The target was a bacterial acetaldehyde dehydrogenase.

Target sequence: MVERVLATNAALETIGRLRNKHGPLMFHQSGGCSYGSAPMCHLDREFTLGRNDIRLGEIGGCPVYMDADQFENYRHVQLTIDVAVGHGSAFSMETPEGLRFLMRSRNLTNEEEAALKNAEQSDGARTRHEGERING

Starting minibinder sequence: SAEEFERIGNDALFFIDQGEKLSNAIANGDLSEEDERISTATLIRKVATLGERLAGAIARDRAAQ

All structures were computed, so every effect on binding is a prediction rather than a measurement.

The first design put arginine in place of Lys21, in the binder's first helix, and predicted affinity was essentially unchanged. Lysine had rested against the target's Thr48 and Gly50 and formed a salt bridge with Asp53. Arginine kept the bridge and the Thr48 contact but traded Gly50 for a hydrogen bond to His28, while binder Ser39 gained a hydrogen bond to Thr48. Either positive side chain seemed to suit Asp53, and the starting sequence remained the working design.

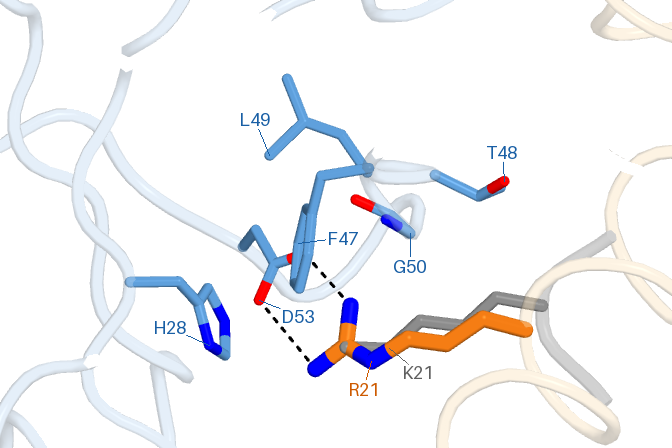
Arginine (orange) in place of binder Lys21 (gray), with target residues including His28, Thr48, Gly50 and Asp53 in blue. These views use one predicted model apiece and draw its polar contacts as dashes; the description keeps to bonds found in a majority of the models.

Threonine in place of Asn28, late in the first helix, was neither favored nor disfavored by the calculation. Asparagine had touched the target's Arg51, whereas threonine made no lasting contact with the target, and binder Ser39 again picked up a hydrogen bond to target Thr48. The asparagine contact appeared to be dispensable, but the swap was not kept.

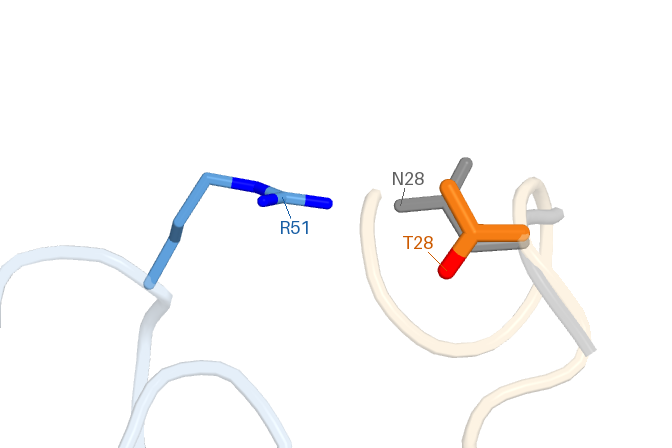
Threonine in place of binder Asn28, shown with target Arg51.

Leucine in place of Ser39, in the second helix, was predicted to strengthen binding greatly. Serine had only grazed the target's Arg45 and Thr48. Leucine lay against Glu46, Phe47 and Thr48 in the same loop, and binder Lys46 gained a salt bridge to target Glu46. The longer side chain probably spanned a gap that serine was too short to close. Leu39 entered the working design.

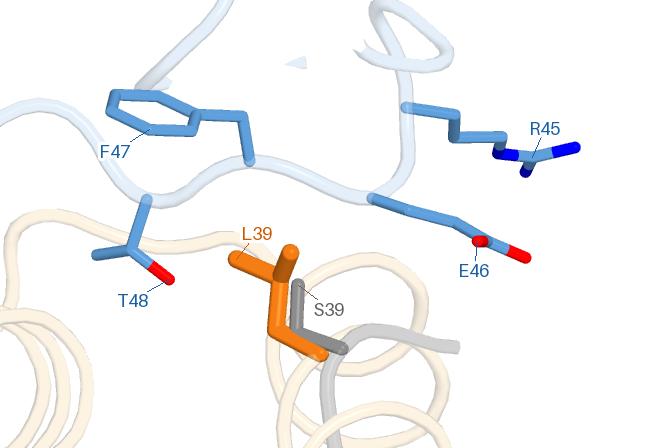
Leucine in place of binder Ser39, beside target Arg45, Glu46, Phe47 and Thr48.

Arginine in place of Lys21, now on the Leu39 background, again left predicted affinity about level. It preserved the salt bridge to target Asp53 and the Thr48 contact, lost Gly50, and added a hydrogen bond to the Thr48 backbone. Elsewhere, binder Asp11 gained a hydrogen bond to the backbone of target Ala90 and binder Asp35 paired with target Arg45, while binder Lys46 lost its bridge to target Glu46. These exchanges brought no net advantage, so Lys21 stayed.

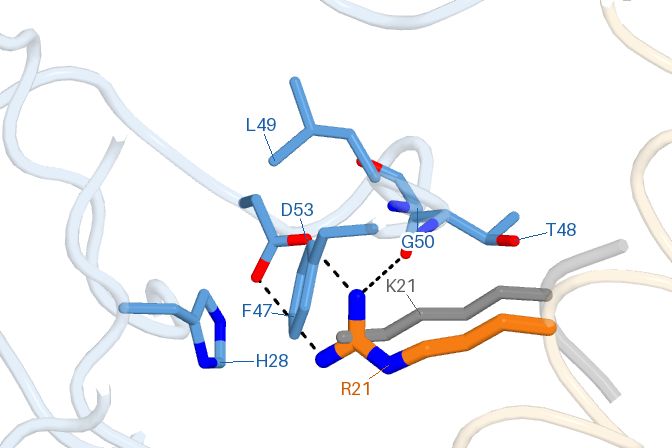
Arginine in place of binder Lys21, with target His28, Thr48, Gly50 and Asp53 among the residues drawn.

With methionine in place of Arg53, in the second helix, the design was expected to be a stronger binder. Arginine had scarcely reached the target's Ala90 and Phe91, and methionine settled against both. A flexible, uncharged side chain was plausibly a better match for a methyl group and an aromatic ring than arginine, whose charged tip is costly to pull out of water. Met53 was carried forward.

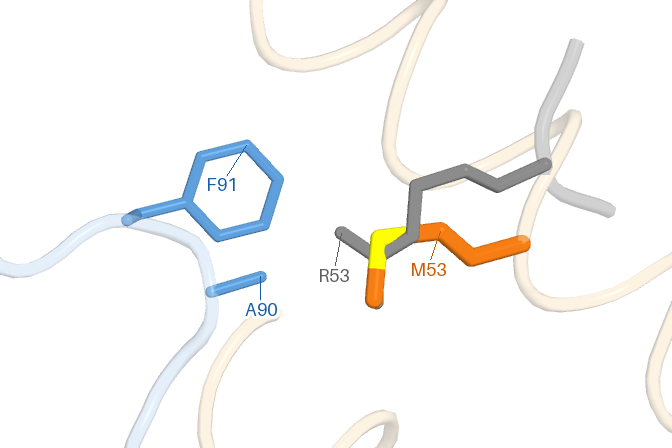
Methionine in place of binder Arg53, near target Ala90 and Phe91.

Phenylalanine in place of Leu39 was predicted to impair binding severely. Where leucine had met the target's Glu46, Phe47 and Thr48, the ring met only Arg45. Binder Lys21 also lost contact with target Thr48, although binder Leu13 reached target Tyr35. The broad, rigid ring apparently could not fit where leucine had sat, so its extra hydrophobic surface was of little use. The working design kept Leu39.

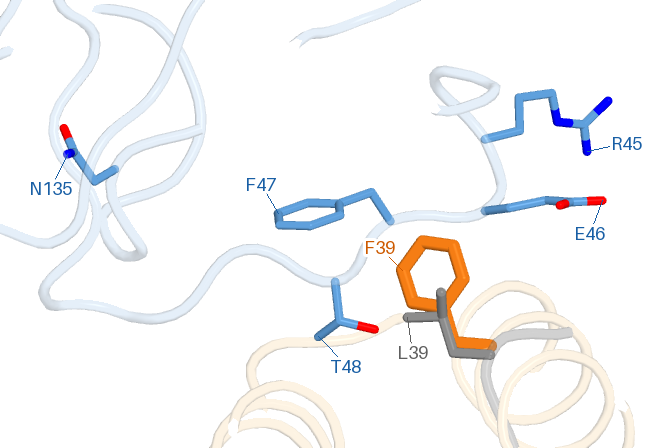
Phenylalanine in place of binder Leu39, with target Arg45 through Thr48 and Asn135.

Predicted affinity was much lower with lysine in place of Gln18, in the middle of the first helix. Glutamine had lain against the target's Phe47 and Thr48 and hydrogen-bonded to the Thr48 backbone. The lysine design could not be placed reliably on the target, leaving no new contacts to interpret. Losing a neutral amide suited to this loop was a possible cause, but an uncertain one. Gln18 was retained.

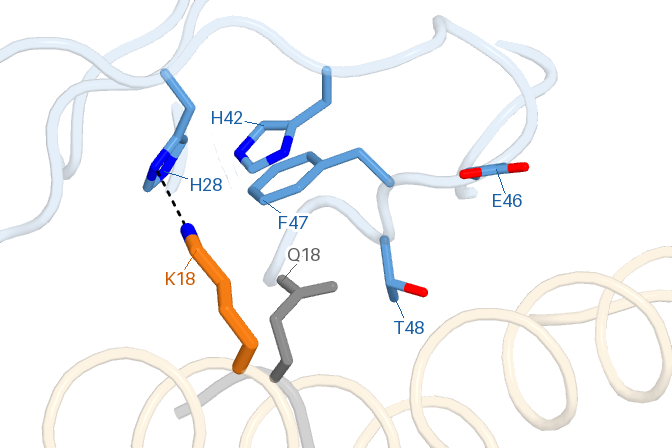
Lysine in place of binder Gln18, with target His28, His42, Glu46, Phe47 and Thr48.

Tyrosine in place of Asp11, in the first helix, made little difference to predicted binding. Aspartate had hydrogen-bonded to the target's Ser89 and touched Phe91. Tyrosine spread across Ser89, Ala90 and Phe91 and bonded to the Ala90 backbone instead. Meanwhile, binder Arg7, Leu22 and Asn28 lost touch with target His87, Thr48 and Arg51, respectively. Broader local coverage may have been offset by those losses, and Asp11 remained.

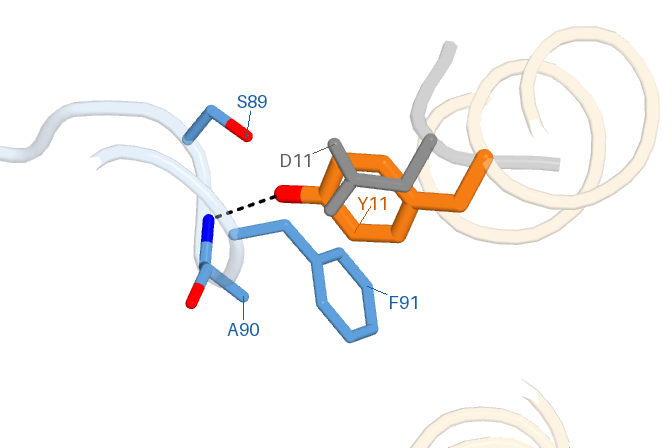
Tyrosine in place of binder Asp11, next to target Ser89, Ala90 and Phe91.

The calculation was indifferent to glutamate in place of Asp30, in the loop between the binder's helices. Both acids formed a salt bridge with the target's Arg51, suggesting that this pairing could accommodate an extra methylene group. Binder Leu22 and Leu39 parted from target Thr48, and binder Asn28 from Arg51, at no evident cost. The swap was set aside.

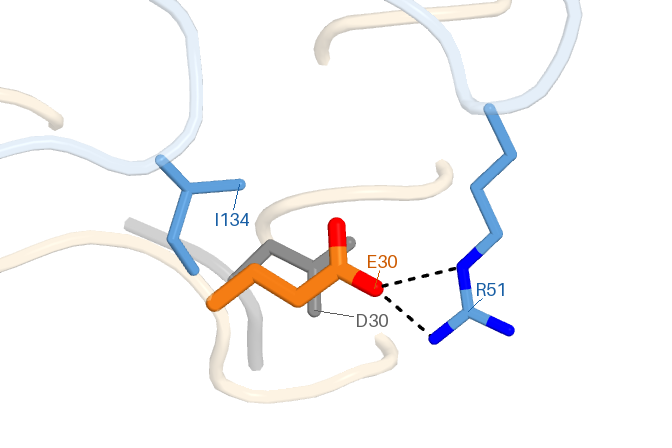
Glutamate in place of binder Asp30, with target Arg51 and Ile134.

Leucine in place of Phe15, in the first helix, was strongly favored by the calculation. Both side chains touched the target's Phe91, so that contact alone did not explain the result. Nearby, binder Phe14 gained contact with Phe91, and binder Asp11 settled against target Ser89 and hydrogen-bonded to the Ala90 backbone. Binder Lys46 lost its bridge to target Glu46, and binder Met53 its contact with Phe91. The smaller leucine may have let its neighbors sit more closely against the target loop. Leu15 joined the working design.

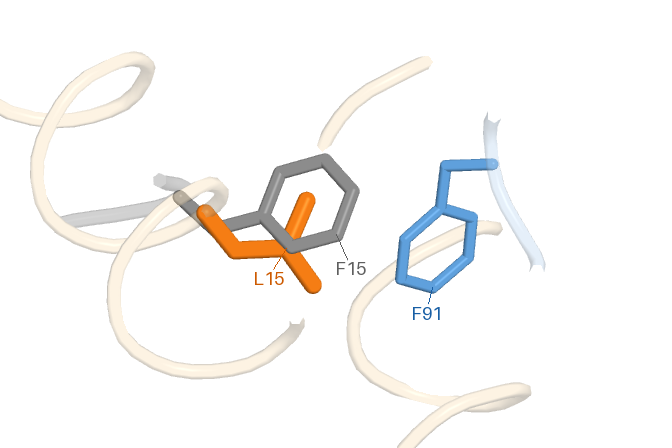
Leucine in place of binder Phe15, beside target Phe91.

Isoleucine in place of Gln18 was predicted to weaken binding sharply. It still touched the target's Phe47, but gave up both the contact with Thr48 and the hydrogen bond to its backbone, which a hydrocarbon side chain cannot make. Binder Asn28 and Asp30 came away from target Arg51, and binder Leu39 from Phe47. Together with the lysine result, this suggested that glutamine's amide helped hold the binder in position along the loop. Gln18 stayed.

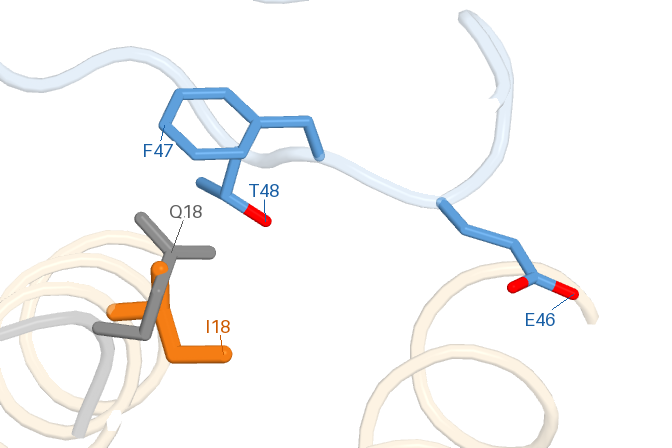
Isoleucine in place of binder Gln18, with target Glu46, Phe47 and Thr48.

A design with glutamine in place of Leu39 was expected to bind about as well as the working design. Glutamine kept leucine's contacts with the target's Glu46 and Thr48, lost Phe47, and added a hydrogen bond to Thr48. Binder Ile38 also reached target Glu46. A polar side chain of sufficient length could apparently make up for lost nonpolar contact by hydrogen bonding. With no clear gain, Leu39 was kept.

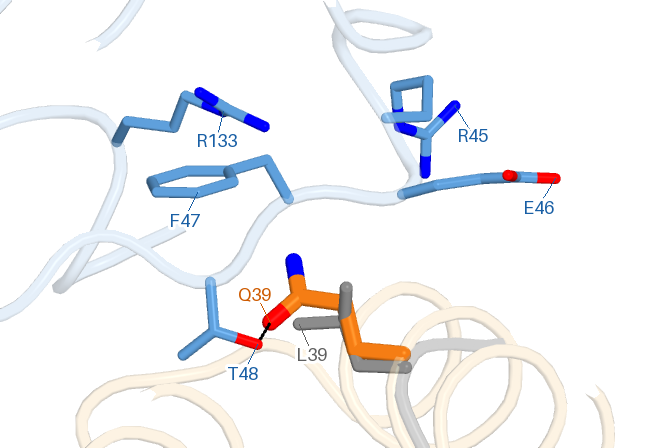
Glutamine in place of binder Leu39, with target Arg45 through Thr48 and Arg133.

Predicted affinity held steady with tyrosine in place of Thr49, in the second helix. Threonine and tyrosine each leaned on the target's Phe91, and binder Met53 regained its contact with that ring. The small threonine seemed to provide enough surface already, leaving little for an aromatic side chain to add. The working design was unchanged.

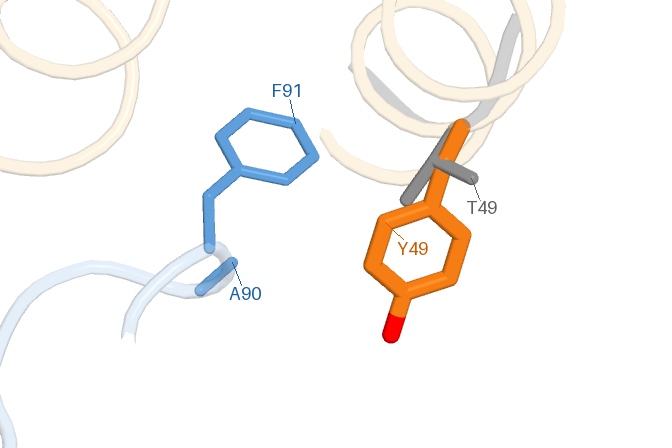
Tyrosine in place of binder Thr49, near target Ala90 and Phe91.

Aspartate in place of Glu34, near the start of the second helix, was predicted to have no appreciable effect on binding. Glutamate had formed a salt bridge with the target's Arg45, while the shorter aspartate found no consistent partner on the target. The bridge probably contributed little, as is common for charge pairs that compete with water. The swap was not carried forward.

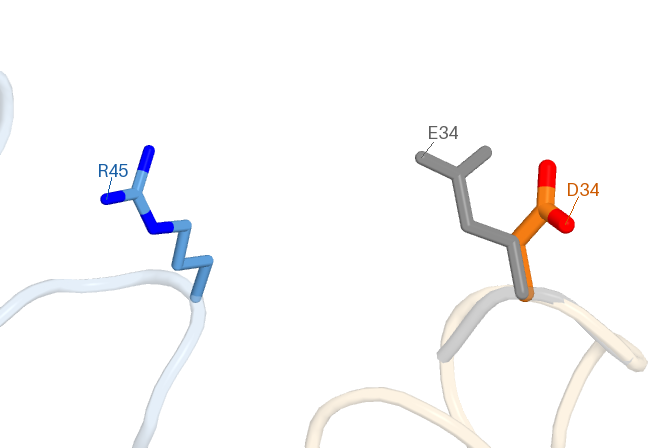
Aspartate in place of binder Glu34, shown with target Arg45.

With tyrosine in place of Leu15, the design was expected to be a much weaker binder. Tyrosine touched the target's Phe91 as leucine had, and binder Met53 recovered its Phe91 contact. However, binder Phe14 lost Phe91 and binder Asp11 lost its hydrogen bond to the backbone of target Ala90. Those same interactions had appeared when leucine replaced phenylalanine, supporting the inference that an aromatic ring here crowded the interface. Leu15 was retained.

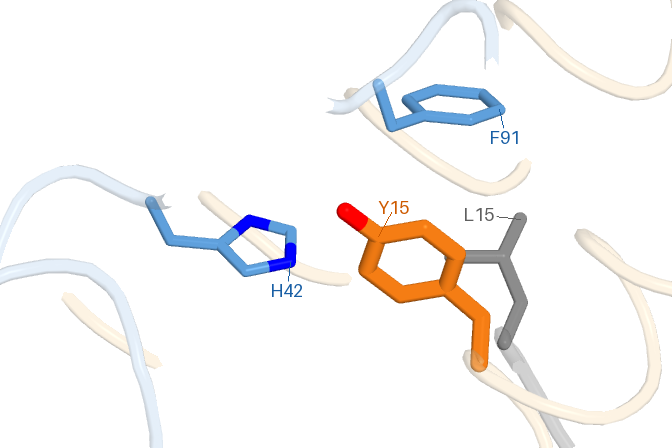
Tyrosine in place of binder Leu15, with target His42 and Phe91.

Lysine in place of Leu39 was predicted neither to improve nor to impair binding. Leucine's close contacts with the target's Glu46, Phe47 and Thr48 gave way to hydrogen bonds with the backbone of Arg45 and Phe47. Like glutamine, a long, flexible lysine seemed able to engage this loop through polar interactions. The working design kept leucine.

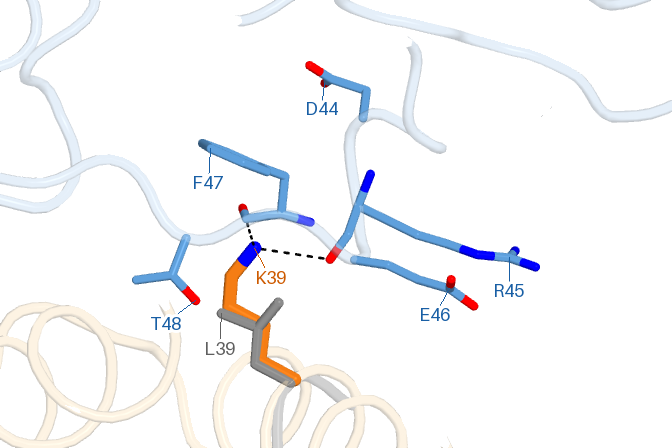
Lysine in place of binder Leu39, alongside target Asp44 through Thr48.

The best design overall combined leucine in place of Phe15, leucine in place of Ser39 and methionine in place of Arg53. Its predicted affinity was far higher than that of the starting design, and its interface was modeled with confidence.

Final sequence: SAEEFERIGNDALFLIDQGEKLSNAIANGDLSEEDERILTATLIRKVATLGEMLAGAIARDRAAQ

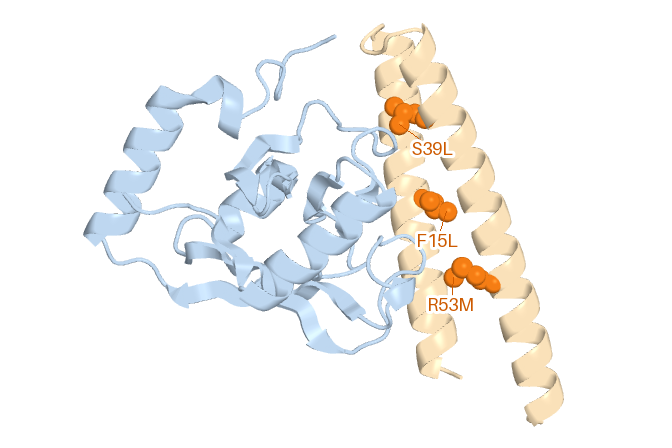
The whole final complex, with the target in pale blue, the binder in pale orange and the side chains that differ from the start as orange spheres.

The predictions favored a binder fitted to two target loops, one around Phe47 and Thr48 and the other around Ala90 and Phe91. At the first, they favored glutamine at binder position 18, hydrogen-bonded to the target backbone, and a side chain with reach and flexibility at position 39, where leucine, glutamine and lysine did comparably well. At the second, they favored leucine at binder position 15 and methionine over arginine at 53. Binder Phe14, which was never varied, spanned both loops and also met the target's Tyr35, Met40 and His42.

Other binder positions were more forgiving. Lysine or arginine served at 21 opposite target Asp53, and either acid at 30 opposite target Arg51, while the swaps at 11, 28, 34 and 49 changed little. What the predictions argued against was a short serine or bulky phenylalanine at 39, lysine or isoleucine at 18, and phenylalanine or tyrosine at 15.